# Shaping a nanobody against a ribbon-helix-helix protein

The starting design is a nanobody modelled against a ribbon-helix-helix domain-containing protein from Ignavibacteriota, possibly just one domain of that protein.

Target sequence: MIKKIITTVLDPEVKDKLYKYSQENYIPAGKIVANSINEFNNSIKTNRDYKLKFNDFDRIKTETFNCSITEDLFKIVVELSTNLGISKRLLLREIITDFVTQKL

Starting nanobody: QVQLQESGGGLVQPGGSLRLSCAASGDLSKYKVVGWYRQAPGHQRELVAVKLGGSLSGYTESVKGRFTISRDNARKMVYLQMNSLKPEDTAVYYCNAANKLSESGRPPPDSYWGQGTQVTVSS

This is the structural model for those sequences.
Amino acid sequence: MIKKIITTVLDPEVKDKLYKYSQENYIPAGKIVANSINEFNNSIKTNRDYKLKFNDFDRIKTETFNCSITEDLFKIVVELSTNLGISKRLLLREIITDFVTQKL
Amino acid sequence: QVQLQESGGGLVQPGGSLRLSCAASGDLSKYKVVGWYRQAPGHQRELVAVKLGGSLSGYTESVKGRFTISRDNARKMVYLQMNSLKPEDTAVYYCNAANKLSESGRPPPDSYWGQGTQVTVSS
Repeated sequence: MIKKIITTVLDPEVKDKLYKYSQENYIPAGKIVANSINEFNNSIKTNRDYKLKFNDFDRIKTETFNCSITEDLFKIVVELSTNLGISKRLLLREIITDFVTQKL
Repeated sequence: QVQLQESGGGLVQPGGSLRLSCAASGDLSKYKVVGWYRQAPGHQRELVAVKLGGSLSGYTESVKGRFTISRDNARKMVYLQMNSLKPEDTAVYYCNAANKLSESGRPPPDSYWGQGTQVTVSS
């Protein structure tokens, strides 16, 4: 299976919560991210007005986050980024942050 | 390119509502990103709400749950429904159209602006 590394930034608290959940539940971080992308992609197709939190665009107190996802998911992120007019980095930050804070 | 014209501003009491409209002179569907920004005296222009494509909306924290952005490409309109208005919402509100959202939240240099509409919230 071909994997792609994605890079974004996360608030330290979000990053810590993601890794803690990963460790406690024996779920790789890449799988958590994959679930967040799939949920977002499905929501966009079924909801007319999906709302994300734009908490801030300021990168003060953010940390780099990397993980591996499948090539198919990477292509979905690229298509979403292009169609929505938002960078992959900012899109992934919002998707992951919302998933970690609302679902975990 | 597109020309934008805002309307619907005015004076309103705290707790009141206003609906801002932004009329586009051209094909609005060419722009993936539409948004509303505001500028209070002595402050920089700040993002209020953004609509990405047809289905993703973003809001600055201070207006979440109170404001709703929408776009109607067929009518060439962008709207901002503002409910539960507060004195701190007092500002000139600007409509913006662009092909990409800036990562900094600032308007992109190749974006298009309306001339603004004043919203004043006071007792």

Residues are numbered sequentially along each chain, without an antibody numbering scheme. The nanobody's CDR2 runs alongside target residues Asp49 to Phe54, while CDR1 and CDR3 meet the stretch from Thr82 to Arg89. All structures and outcomes here are computed predictions, untested by experiment. Each round is compared with the parent sequence, the best design up to that point.

## 1. What does G53S do in CDR2?

G53S is predicted to be harmful. The binder's Gly53 only brushes target Leu84, and serine adds little beyond a graze of Asn83. The nanobody shifts, losing contacts that include Val33 against target Gly85 and the salt bridge from its Lys51 to target Asp49. The loop may need glycine's small size or flexibility.

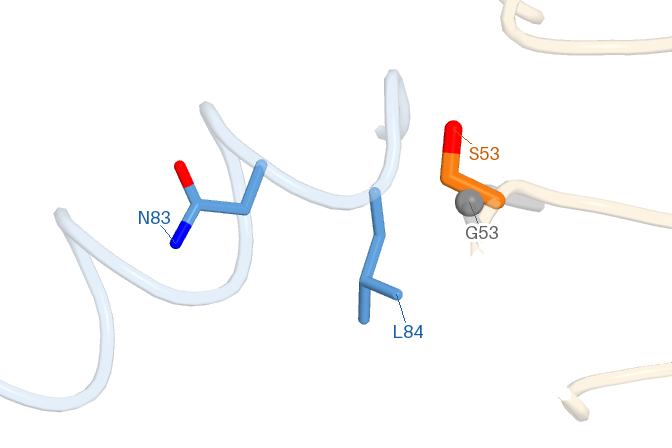
G53S beside target Asn83 and Leu84, with the old side chain gray, the new one orange and target residues blue. These views use one predicted model apiece and draw its polar contacts as dashes; the text follows the consensus of the predictions, so the two can differ.

## 2. How do Y59P and L101I fare together?

The pair is predicted to be very harmful, leaving the nanobody without a reliable placement. In the parent sequence, CDR2's Tyr59 leans on target Lys51, while CDR3's Leu101 touches target Phe57 and Ile86 and forms a backbone hydrogen bond with Gly85. Proline restricts the backbone and isoleucine branches close to it, so either could be responsible.

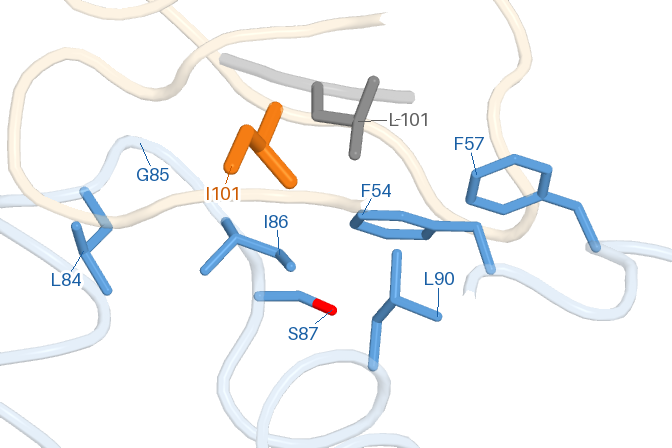
L101I laid onto the parent's pose, near target Phe57, Gly85 and Ile86.

## 3. What comes of L52Y in CDR2?

L52Y is predicted to be harmless, with no real gain, so the parent sequence stays. Tyrosine keeps the leucine's contacts with target Leu84 and Ile86 and also reaches the target's Leu52 and Gly85. This largely nonpolar patch seems to accept a ring without rewarding it.

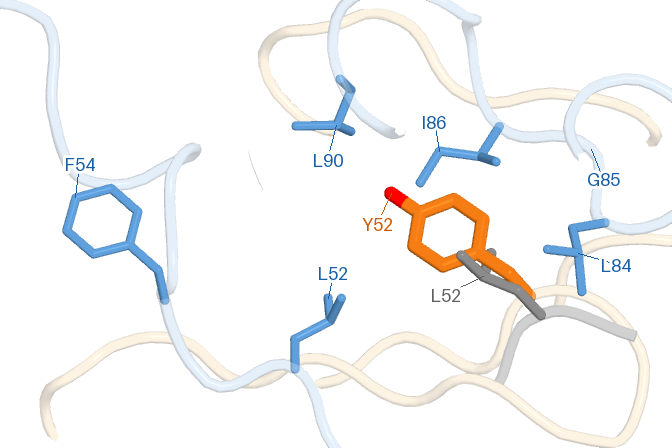
L52Y among target Leu52, Leu84, Gly85 and Ile86.

## 4. How does Y59D play out in CDR2?

Y59D is predicted to be helpful and enters the parent sequence. Tyrosine rested against target Lys51, whereas aspartate makes a backbone-to-backbone hydrogen bond with target Phe54. A shorter side chain may let the main chains approach, and its negative charge plausibly suits this lysine-rich stretch.

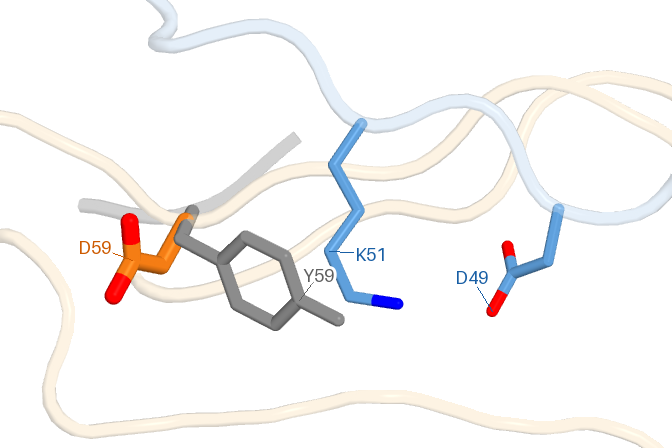
Y59D near target Asp49 and Lys51.

## 5. What happens with S55D and E103D?

Together they are predicted to be helpful, and both are carried forward. In CDR2, Ser55 touched target Ile44 and bonded to Tyr50's backbone, but Asp55 has no lasting partner. In CDR3, Asp103 keeps the glutamate's hydrogen bond to target Ser87 and restores a salt bridge with Arg89, present at the start but absent after round 4.

Elsewhere, the binder's Lys32 meets target Leu84, its Gly53 forms a backbone hydrogen bond with that same residue, and its Asp59 pairs with target Lys51. The binder's own Lys51 releases target Asp49, and its Leu52 leaves target Phe54 and Ile86. Neither mutation can be credited alone.

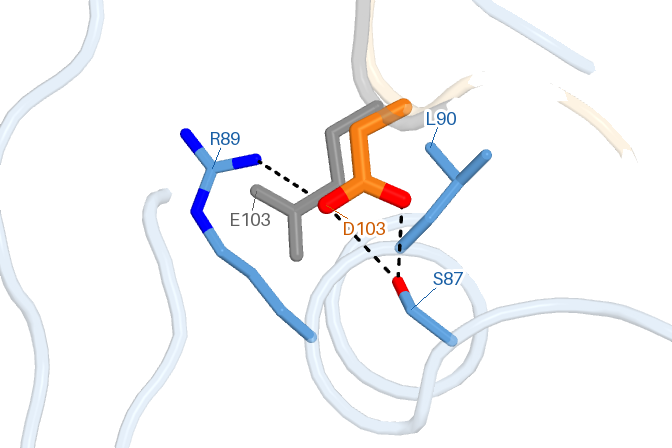
E103D with target Ser87, Arg89 and Leu90.

## 6. What is the effect of L52N in CDR2?

L52N is predicted to be severely harmful, and no dependable complex emerges. The binder's leucine lay against target Leu84. Since tyrosine was tolerated earlier, the position probably needs a sizeable hydrophobic surface, which small, polar asparagine lacks.

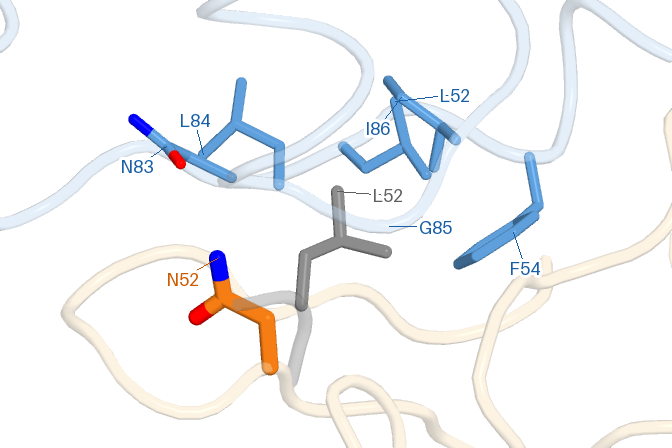
L52N near target Leu52, Phe54, Leu84 and Ile86.

## 7. How does V33F fare in CDR1?

The prediction is strongly harmful, with the nanobody's position left uncertain. Its Val33 sits against target Gly85, which has no side chain and so allows a close approach. A phenyl ring is probably too bulky for that gap.

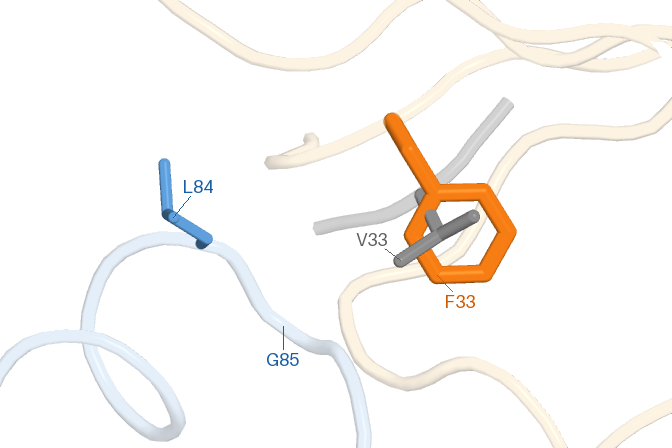
V33F beside target Leu84 and Gly85.

## 8. What follows from G53V in CDR2?

G53V is predicted to be very harmful. Glycine's backbone hydrogen bond to target Leu84 disappears, and valine only skims Asn83 and Leu84. The binder's Lys32 loses target Leu84 and its Leu56 loses Phe40. A new salt bridge from Asp55 to target Arg48 does not compensate. As with serine, a side chain seems to disturb the loop's seating.

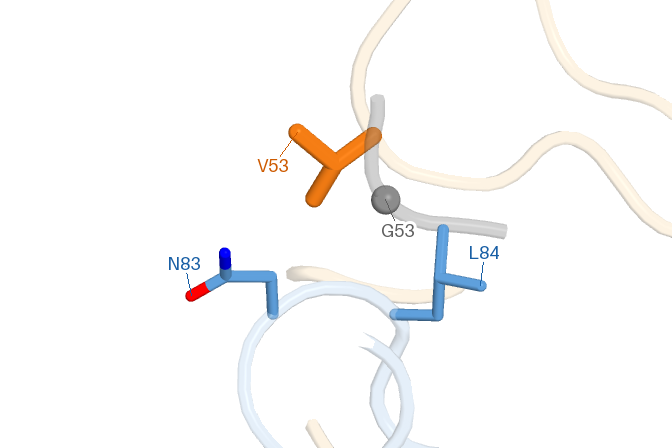
G53V next to target Asn83 and Leu84.

## 9. What does K32V do in CDR1?

K32V is predicted to be harmless, though it brings no advantage and is not kept. Lysine hydrogen-bonds to the backbone of target Thr82 and lies along Leu84 and Gly85, while valine makes only glancing contact. The bridge from binder Asp103 to target Arg89 also goes, suggesting that these interactions are individually dispensable.

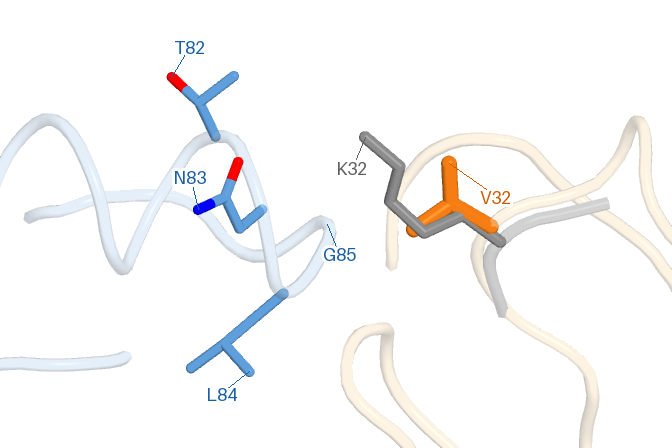
K32V near target Thr82, Asn83, Leu84 and Gly85.

## 10. How do G53P and D59S play out in CDR2?

This combination is predicted to be highly harmful. Pro53 touches target Leu84 but loses glycine's backbone hydrogen bond, and proline has no amide hydrogen to donate. Ser59 gives up aspartate's salt bridge to target Lys51 and its backbone bonds to target Leu52 and Phe54. Both sides of the interface change, so the blame cannot be divided.

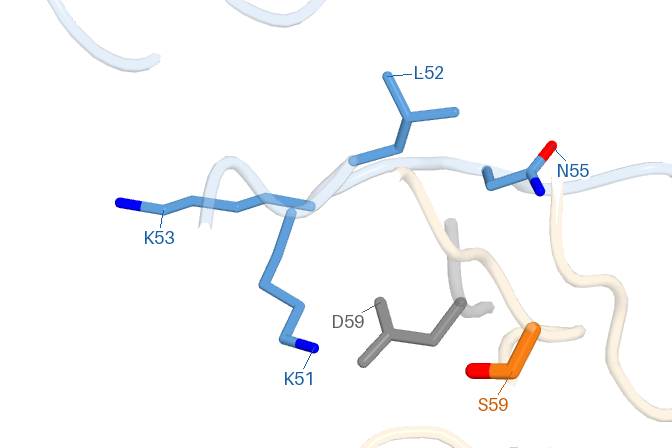
D59S alongside target Lys51, Leu52, Lys53 and Asn55.

## 11. What comes of V33Y in CDR1?

V33Y is predicted to be very harmful. Valine's fit against target Gly85 gives way to a complex that cannot be modelled with confidence. Tyrosine and phenylalanine fare alike, which points to ring bulk as the likely problem.

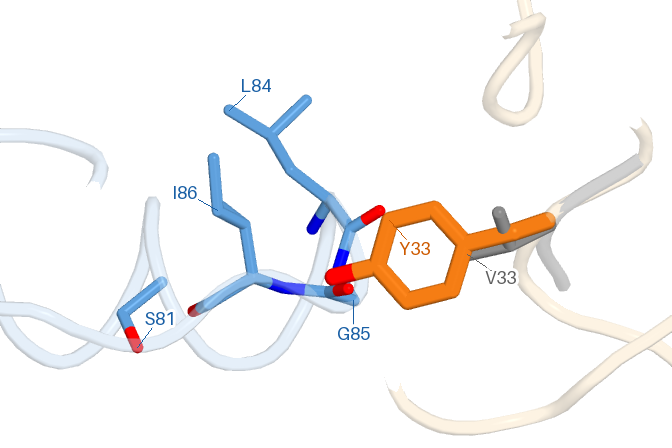
V33Y laid onto the parent's pose, near target Ser81, Leu84, Gly85 and Ile86.

## 12. What happens with R106G in CDR3?

The prediction is neutral, and the parent sequence stands. Neither arginine nor glycine keeps a consistent hold on the target, which probably explains why removing a large, charged side chain matters so little.

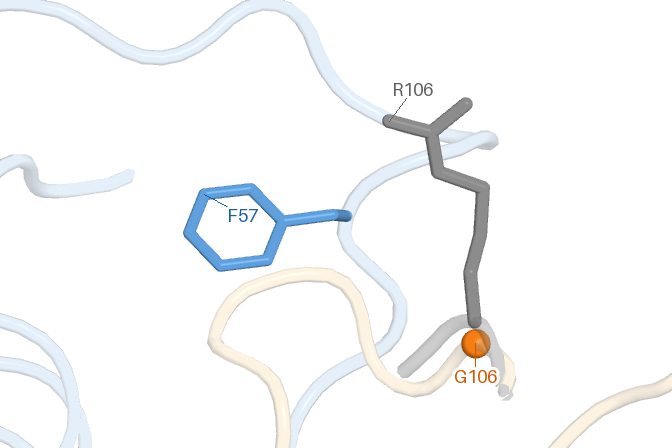
R106G with target Phe57.

## 13. What is the effect of K32M in CDR1?

K32M is predicted to be harmless but no better, so lysine stays. Methionine lies against target Asn83 and Leu84, giving up the hydrogen bond to Thr82 and the contact with Gly85. Together with valine, it suggests that a positive charge is optional here.

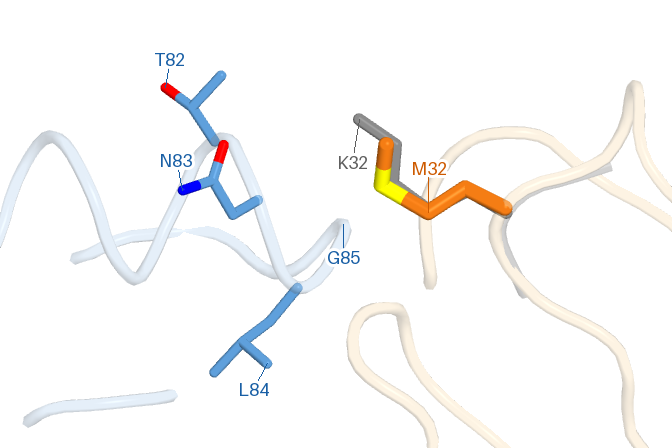
K32M near target Thr82, Asn83, Leu84 and Gly85.

## 14. How does G53L fare in CDR2?

A strongly harmful effect is predicted. Leucine merely brushes target Asn83 and Leu84, and glycine's backbone bond is lost. As with valine, the binder's Lys32 leaves target Leu84 and its Leu56 leaves Phe40. Hydrophobic bulk apparently finds no pocket here.

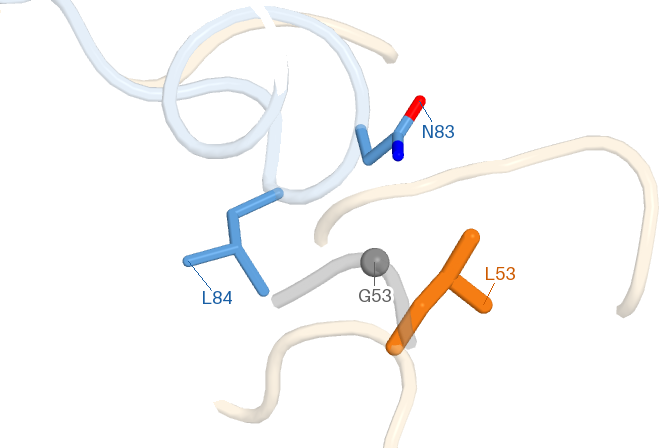
G53L beside target Asn83 and Leu84.

## 15. What does G54R do in CDR2?

G54R is predicted to be harmful. The binder's Gly54 grazes target Asn83, while arginine lies faintly against Arg48 and Asp49. Some earlier contacts return, including binder Lys51 with target Asp49, but Gly53 loses its bond to target Leu84 and Leu56 parts from Ile44. The substitution seems to reseat the loop less favorably.

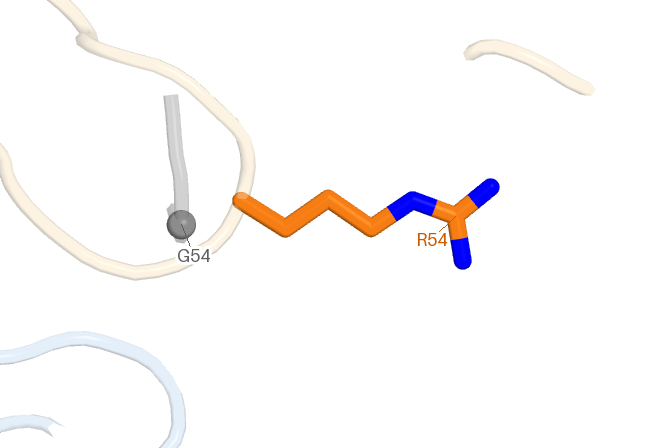
G54R with the old binder laid onto the new pose, and no target residue close enough to draw.

## 16. What follows from G53M and K100Y?

The two are predicted to be very harmful together. In CDR2, Met53 loses the backbone bond to target Leu84 and makes only slight contact. In CDR3, Tyr100 rests on target Ser87 as lysine did, while the neighboring Leu101 trades target Phe54 for Ile86 and a backbone bond to Ser87. Earlier rounds make Met53 the likelier cause, but K100Y is not tested alone.

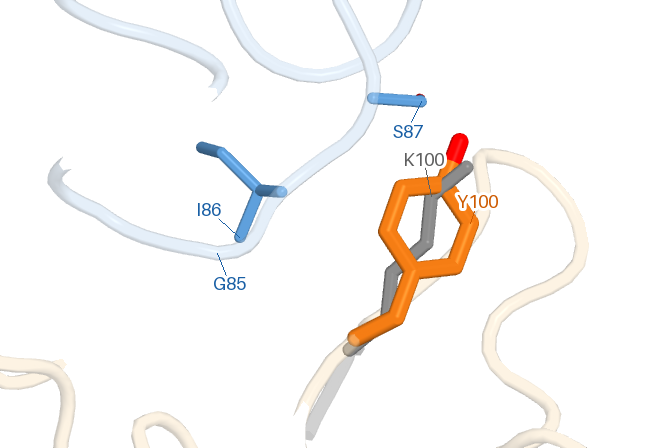
K100Y near target Gly85, Ile86 and Ser87.

## 17. How does S104A play out in CDR3?

S104A is predicted to be harmless and is not adopted. Serine skims target Phe57, and alanine skims Phe57 and Arg59, so the hydroxyl seems unimportant. The binder's Leu101 gains contacts with target Ser87 and Leu90, and Asp103 settles against Arg89, yet these bring no clear benefit.

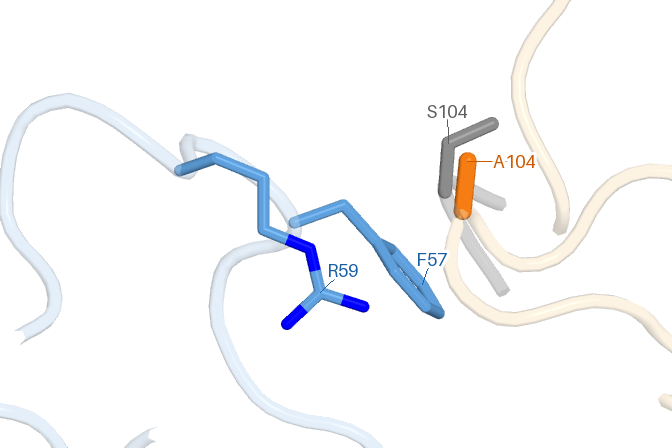
S104A near target Phe57 and Arg59.

## 18. What comes of V50W in CDR2?

V50W is predicted to be severely harmful, with no trustworthy binding arrangement. The binder's Val50 sits against target Phe54, and tryptophan probably overfills that space.

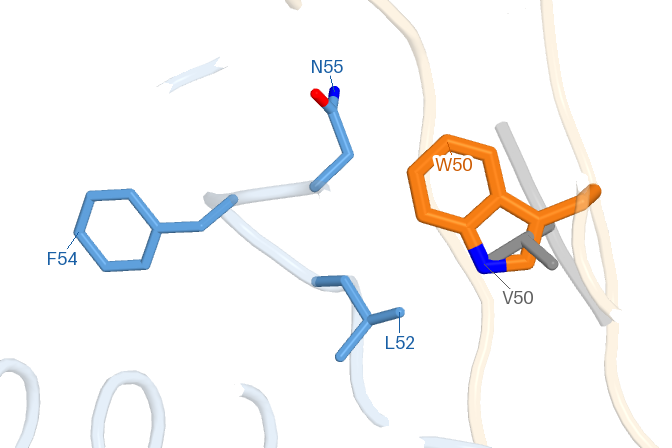
V50W near target Leu52, Phe54 and Asn55.

## What does this target want from a binder?

The best design overall comes from round 5 and carries S55D, Y59D and E103D. It is predicted to be far better than the start, with a confidently modelled interface.

Final nanobody: QVQLQESGGGLVQPGGSLRLSCAASGDLSKYKVVGWYRQAPGHQRELVAVKLGGDLSGDTESVKGRFTISRDNARKMVYLQMNSLKPEDTAVYYCNAANKLSDSGRPPPDSYWGQGTQVTVSS

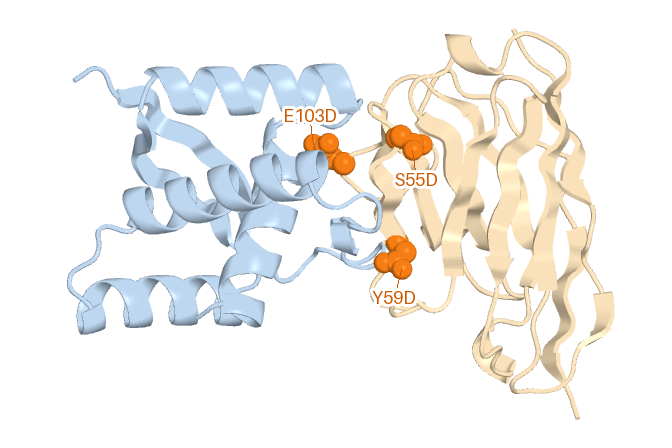
The final complex, with the target pale blue, the binder pale orange and side chains that differ from the start as orange spheres.

The predictions favor a binder that follows the target's backbone from Lys51 to Phe54, hydrogen-bonding through its Ser57, Asp59, Glu61 and Phe67. Aspartate is preferred over tyrosine at binder position 59, where it can pair with target Lys51.

They also favor hydrophobic cover nearby. Binder position 52 takes leucine or tyrosine against target Leu84, and Leu56 nestles among target Phe40, Ile44, Tyr50, Leu52 and Leu84. Compact valines suit binder positions 33 and 50, facing target Gly85 and Phe54. In CDR3, Leu101 touches target Phe54 and bonds to Gly85, while Asp103 meets Ser87 and Arg89, though its benefit is seen only alongside Asp55.

Binder positions 32, 104 and 106 tolerate the changes tried. The predictions argue against aromatic rings at 33, tryptophan at 50, asparagine at 52 and arginine at 54. Most consistently, they favor keeping glycine at 53, close against the backbone of target Leu84.